# A nanobody against a DUF4288 domain: design review

## The site

The target was a DUF4288 domain-containing protein from Gammaproteobacteria. Its site posed a problem of mixed chemistry: exposed strand backbone ran into an acidic loop, beside helices bearing both polar and hydrophobic side chains. A binder had to satisfy polar groups while fitting closely enough to displace water. Every structure and outcome here was computed, and none of these binders was made or assayed.

Target sequence: MSNLMAVLLNGIAQLEYDRHDDLPIFHVAYLRKMDKKMDGGITLGDEKIDNPDKDQRAKFVAATLYAAMKDDNLSLSQACTTWLAENLPELKQVKFNDTEGEVEIDLVFDEDYIKQQTVNFPGIDLNK

Starting nanobody: EVQLVESGGGLVQAGGSLRLSCVASGITLGTYPNAWYRQPPGNERDWVATIKGRVRTWADSVKGRFTVSRDNAKNTLYLQMNSLEPEDTATYYCWDGLYDIWGQGTLVTVSS

Backbone model:
């Protein structure tokens, strides 16, 4: 089946990650750099965590991804997406739902991303 | 000699599909970012979609309709274009990030 992972903001896909593609060696090196930085501790919400486990790192990286997307930091967004997909091989979707400055983050392992195709009917104005 | 050659453009009705190809020679695609751009008649060249490692991104204007992919065995970059609209009419260019080079372009015309 599809090995696509997707990152969605309010139901709209923002990035896709294809696990079938080659992963360049310097992207792997960057993942190691991200982990080394987190070895020094992370902050989740109001809590500082000195020795974060993989789940704690995943939450931190997902929050970082959200911030990077909102700042149009494509390079950091791509790095965070890669980290999540490679460290959580069963991850299917990263869903962000934001409302009035609050964001909910949902890591989905049990439901495949289905790429949605836009269908236009000839001669029909879909502006409304 | 490094070369990118686009093909697959043509005339298509609105709602239709086209698949563009970009064959590379003199380099191996996949190590550095590769992208598609387009230049509508009388306008500037606009970014369409990028593949970088395993990550794919696209412009808002083509979201859900266009898919970039790469076939390493054929050293070819693809752009699958679905649900085409007249606004997609443009010359489409392939780009390689290692050498910062462009192909010659392939014209896509979408009629109402």

Numbering runs sequentially along each chain, without an antibody scheme. All changes were made in the binder, and each round was compared with the current lead, initially the starting nanobody.

## CDR2 and the target's helices

Round 1 changed Lys52 to Asp in CDR2, where the lysine lay against the target's His27 and Gln78. Carrying this change, the binder was predicted to attach more firmly, and it became the current lead. Asp52 hydrogen-bonded to His27, although the binder's Trp58 lost contact with the target's Gln14. A short hydrogen-bond acceptor probably suited the histidine better than a long, positive side chain.

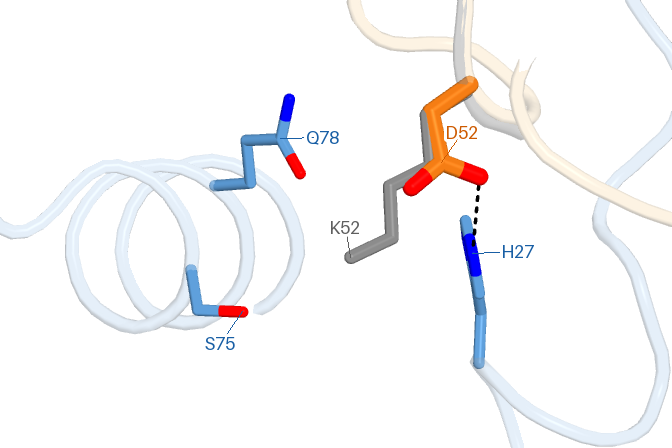
Lys52 to Asp beside the target's His27, Ser75 and Gln78, with the old side chain gray, the new one orange and target residues blue. These views use one predicted model apiece and draw its polar contacts as dashes; the text follows the consensus of the predictions, so the two can differ.

Round 2 changed Gly53 to Lys. The glycine only grazed the target's Asp21, Asp22, Pro24 and His27. The computed effect on binding was a large decrease, and the change was dropped. No reliable complex emerged. Despite the nearby acids, the loop may have needed glycine's small size or backbone freedom.

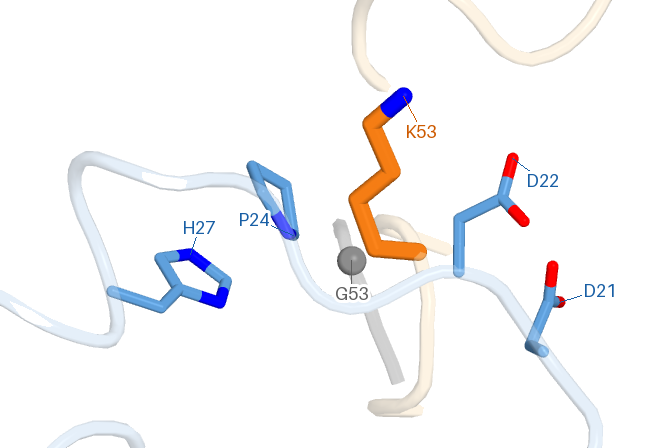
Gly53 to Lys near the target's Asp21, Asp22, Pro24 and His27.

Round 3 combined Tyr32 to Met, Arg54 to Trp and Trp58 to Val. Tyr32, in CDR1, touched the target's Phe26, and Trp58 its Ala13 and Glu16. Arg54 lay along target residues Tyr17 to Arg19 and Asp21 to Leu23, hydrogen-bonding to their backbone and forming a salt bridge with Glu86. Upon these changes, the complex was predicted to form far less readily, so the current lead stood. The binder found no dependable position. Losing the arginine was a plausible cause, but its effect was not isolated.

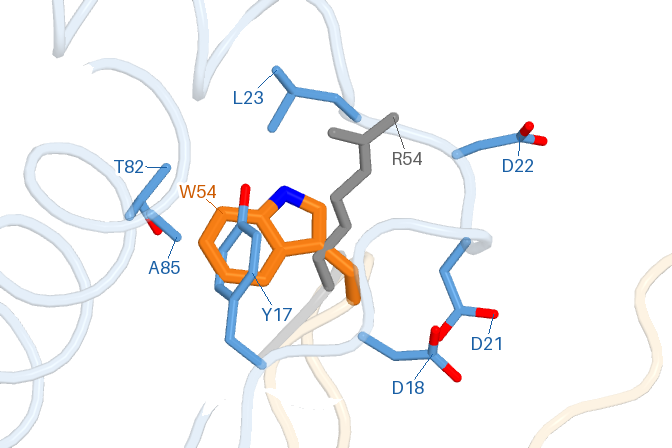
Arg54 to Trp, laid onto the earlier design's pose, near the target's Tyr17, Asp18, Asp21 and Leu23.

Round 4 changed Tyr32 to Phe, Asp52 to Phe and Thr57 to Ala. The old residues met the target at Phe26, at His27, and at Leu15 and Leu74, respectively. Predicted affinity fell steeply relative to the current lead, which was retained. The variant could not be placed with confidence. Each change removed a polar group, but their separate costs remained unknown.

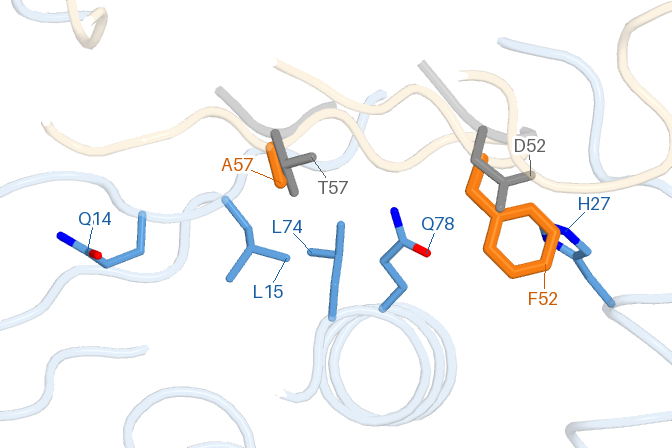
Thr57 to Ala and Asp52 to Phe, with the target's Leu15, His27, Leu74 and Gln78.

## CDR2 along the target's strand

Round 5 combined Asp52 to Glu, Arg56 to Ser and Trp58 to Phe. Asp52 bonded to the target's His27, and Trp58 rested on its Ala13 and Glu16. Arg56 paired backbone to backbone with the target's Glu16 and formed salt bridges with its Asp18 and Asp21. The calculations indicated that this set strongly disfavored complex formation, and it was discarded. With no trustworthy model of the complex, this round alone could not assign a cause.

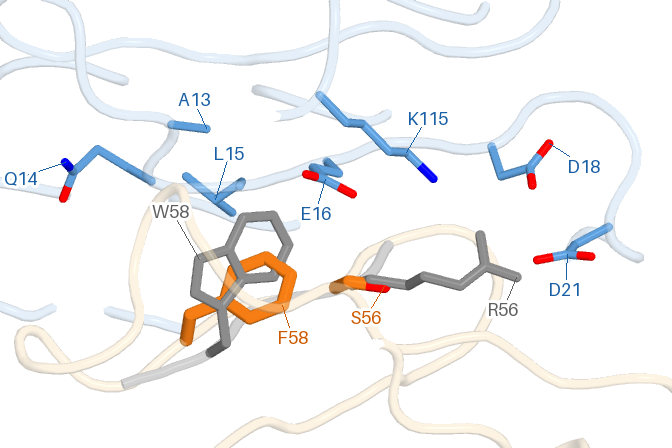
Arg56 to Ser and Trp58 to Phe near the target's Ala13, Glu16, Asp18 and Asp21.

Round 6 made only Arg56 to Ser and Trp58 to Phe, starting from the same contacts. With this pair, the binder was expected to hold the target more firmly, and it became the current lead. The binder shifted: Ser56 kept the backbone bond to the target's Glu16, Phe58 leaned on that residue, and framework Thr67 gained a hydrogen bond to it. The smaller side chains may have allowed a better fit, outweighing the lost salt bridges. The comparison also implicated Glu52 in round 5, suggesting that one extra methylene misplaced the carboxylate.

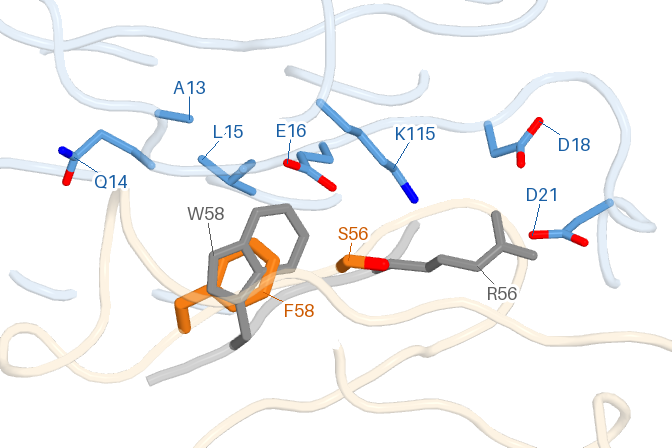
Arg56 to Ser and Trp58 to Phe, with the target's Gln14, Glu16, Asp18 and Lys115.

Round 7 changed Arg54 to Ile, Ser56 to His and Thr57 to Trp. Arg54 bridged the target's acidic loop and Glu86, Ser56 paired with its Glu16, and Thr57 touched its Leu15, Leu74 and Gln78. Predicted binding showed a large decrease, and the current lead stayed. No convincing arrangement was found; lost charge and added bulk were both possible reasons.

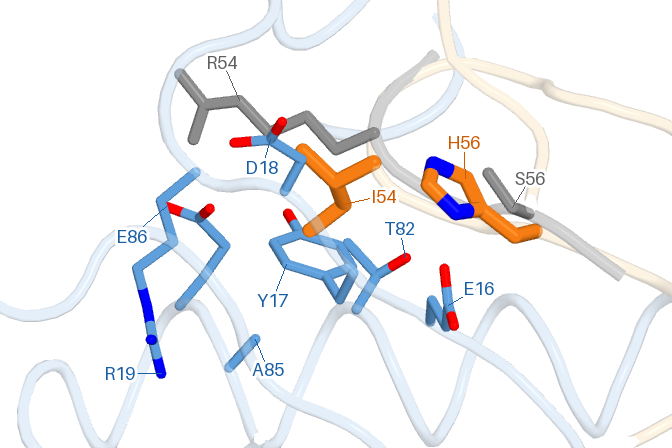
Arg54 to Ile and Ser56 to His, laid onto the earlier design's pose, near the target's Glu16, Asp18 and Glu86.

Round 8 changed only Thr57 to Val, at the same contact with the target's Leu15, Leu74 and Gln78. The modelled complex formed less readily, and threonine was kept. Valine still reached both leucines but no longer Gln78. Because the two side chains are similar in shape, the hydroxyl probably mattered at this partly polar spot.

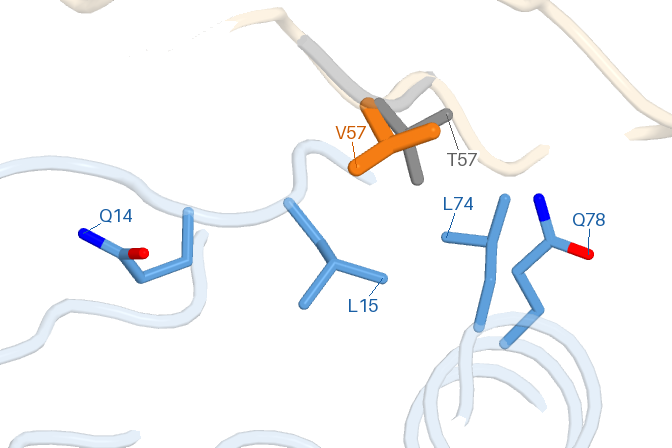
Thr57 to Val among the target's Gln14, Leu15, Leu74 and Gln78.

Round 9 paired Gly53 to Trp with Ser56 to Thr. Gly53 skimmed the target's acidic loop and His27, while Ser56 bonded to the backbone of its Glu16. Computed affinity dropped far below that of the current lead, so neither was adopted. No reliable complex was obtained. Crowding at position 53 would fit round 2, though Thr56 may have contributed.

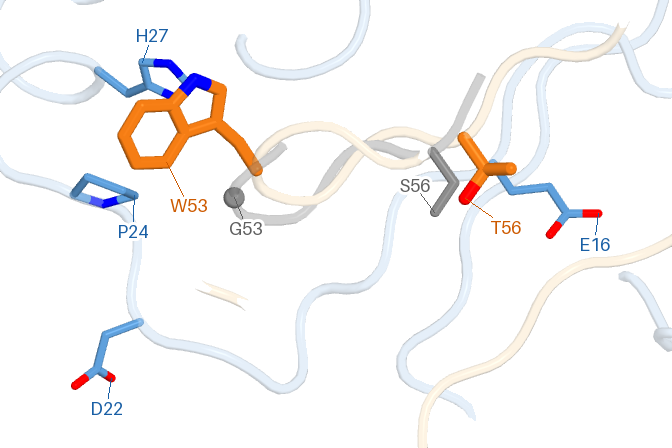
Gly53 to Trp and Ser56 to Thr near the target's Glu16, Asp22, Pro24 and His27.

Round 10 changed Arg54 to Asn and Val55 to Ile. Arg54 held the target's acidic loop and Glu86, and Val55 nestled against its Leu15, Tyr17 and Gln78. The calculations weighed heavily against complex formation, and the pair was set aside. The binder's placement became uncertain. Asparagine lacks arginine's reach and charge, but the larger Ile55 could also have interfered.

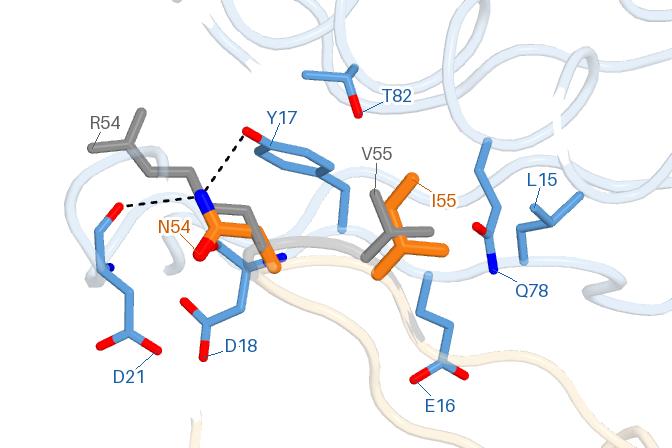
Arg54 to Asn and Val55 to Ile, with the target's Leu15, Tyr17, Asp18 and Gln78.

Round 11 changed Asp52 to Lys, restoring the starting residue where aspartate bonded to the target's His27. Carrying lysine, the binder was predicted to attach far less firmly, and Asp52 stayed. No credible complex appeared, although the starting design had accommodated lysine. The shifted binder may have depended more on the aspartate.

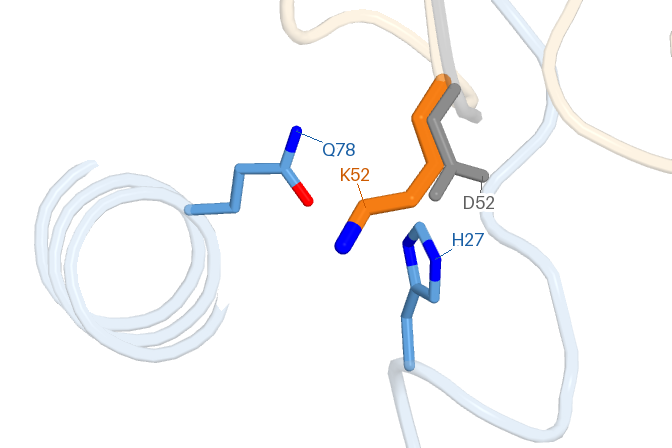
Asp52 to Lys, laid onto the earlier design's pose, beside the target's His27 and Gln78.

Round 12 changed Phe58 to Gln, where the ring lay against the target's Glu16. The predicted result was a large decrease in binding, and phenylalanine was retained. The variant had no well-defined position on the target. Since tryptophan had also been tolerated, a flat aromatic surface was probably what this contact needed.

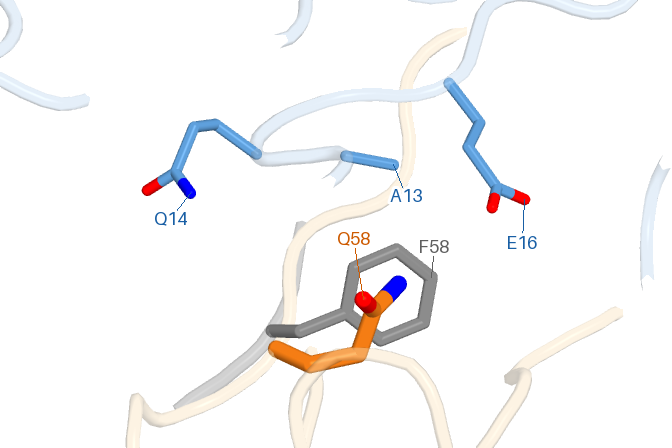
Phe58 to Gln near the target's Ala13, Gln14 and Glu16.

## CDR1 and CDR3

Round 13 combined Tyr32 to Asn and Asn34 to Leu in CDR1 with Leu98 to Lys in CDR3. None of these residues consistently touched the target in the current lead. Upon these changes, the complex was predicted to form more readily, and this variant became the current lead. The new residues made no lasting contacts either, but the binder's Thr31 now met the target's Asp22 and Pro24. CDR1 may have repositioned, though no single change could be credited.

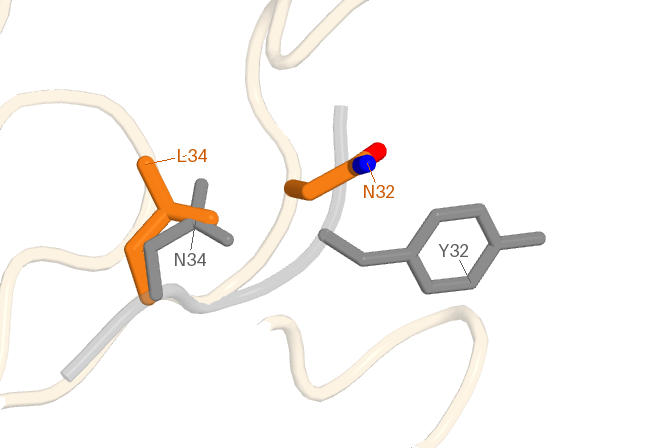
Tyr32 to Asn and Asn34 to Leu, with no target residue close enough to be drawn.

## The backbone pairing at the target's Glu16

Round 14 changed Ser56 to Gly, where serine paired with the backbone of the target's Glu16. Predicted affinity decreased sharply, and the current lead was unchanged. That pairing survived, but the binder lost hydrogen bonds from Arg54 to the target's Arg19 backbone and from Val68 to its Lys115. Glycine's flexibility may have loosened the surrounding interface.

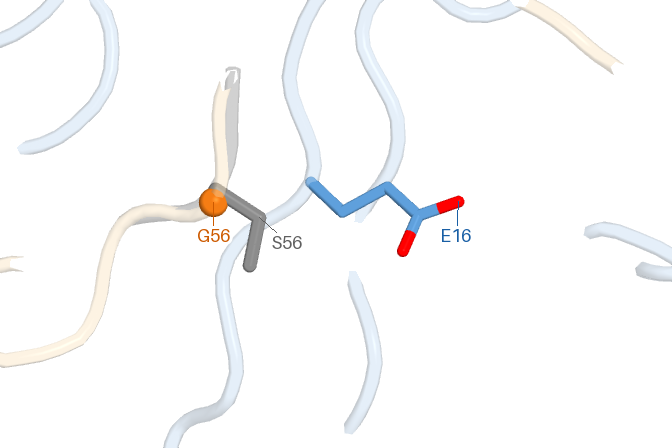
Ser56 to Gly beside the target's Glu16.

Round 15 combined Thr31 to Leu, Gly53 to Pro and Ser56 to Leu. Thr31 touched the target's Asp22 and Pro24, Gly53 brushed the same loop, and Ser56 paired with its Glu16. In the calculations, the set strongly disfavored binding, and it was dropped. The binder shifted, bringing Leu31 against the target's Leu23 and Leu56 against its Glu16 and Asp18, with Pro53 still making little contact. Despite gains at the binder's Val55 and Phe66, Arg54 lost hold of the target's Arg19 and Asp22, which may have cost more.

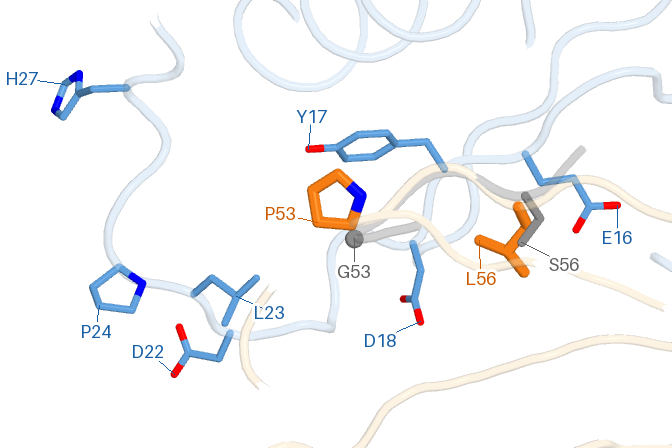
Ser56 to Leu and Gly53 to Pro, with the target's Glu16, Asp18, Asp22 and Leu23.

Round 16 changed Ser56 to Val and Thr57 to Leu, at contacts with the target's Glu16 backbone and Leu15, respectively. With both, the binder was expected to attach much less firmly, and neither was kept. These contacts persisted, but the binder's Thr67 lost its hydrogen bond to the target's Glu16. Removing both hydroxyls may have spoiled a polar fit, though the contacts hardly explained so large a loss.

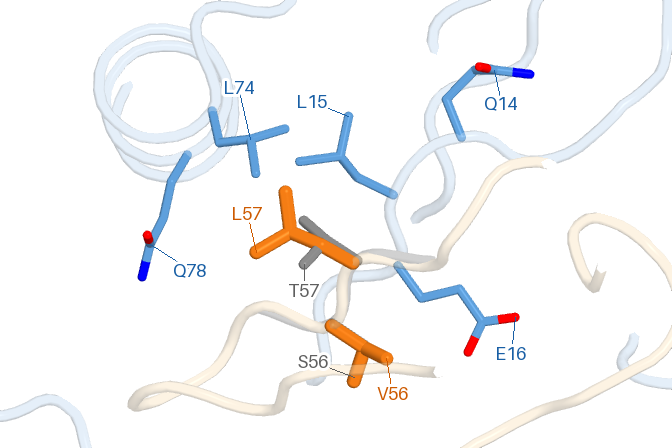
Thr57 to Leu and Ser56 to Val near the target's Leu15, Glu16, Leu74 and Gln78.

## The whole interface

The best design came from round 13 and carried Tyr32 to Asn, Asn34 to Leu, Lys52 to Asp, Arg56 to Ser, Trp58 to Phe and Leu98 to Lys. It was predicted to bind far better than the start, with a confidently modelled interface. In that model, Asp52 hydrogen-bonded to the target's Gln78 rather than His27.

Final nanobody: EVQLVESGGGLVQAGGSLRLSCVASGITLGTNPLAWYRQPPGNERDWVATIDGRVSTFADSVKGRFTVSRDNAKNTLYLQMNSLEPEDTATYYCWDGKYDIWGQGTLVTVSS

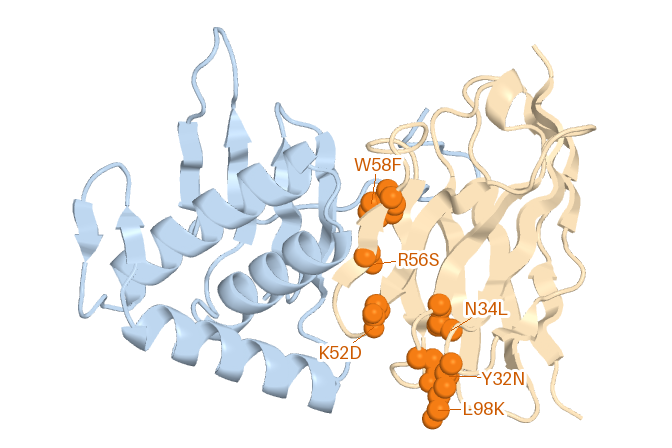
The whole final complex, with the target pale blue, the binder pale orange and side chains that differ from the start as orange spheres.

The predictions favored a CDR2 whose backbone paired with the target's Glu16 and Asp18, with Arg54 spanning the acidic loop and reaching the target's Glu86. Around it they favored a short acid at binder position 52, glycine at 53, small hydroxyl-bearing residues at 56 and 57, and an aromatic ring at 58. The binder's Val55 covered the target's Tyr17, Thr31 met its Asp22 and Pro24, and framework residues added hydrogen bonds to its Gln14, Glu16, Lys115, Gln116 and Thr118.

The predictions argued against longer side chains at 52, bulk at 53, glycine at 56, and hydrophobic replacements at 56 or 57. Every variant lacking Arg54 also fared much worse, though each carried other changes. Overall, they favored a close fit and well-placed polar groups over added positive charge or hydrophobic bulk in CDR2.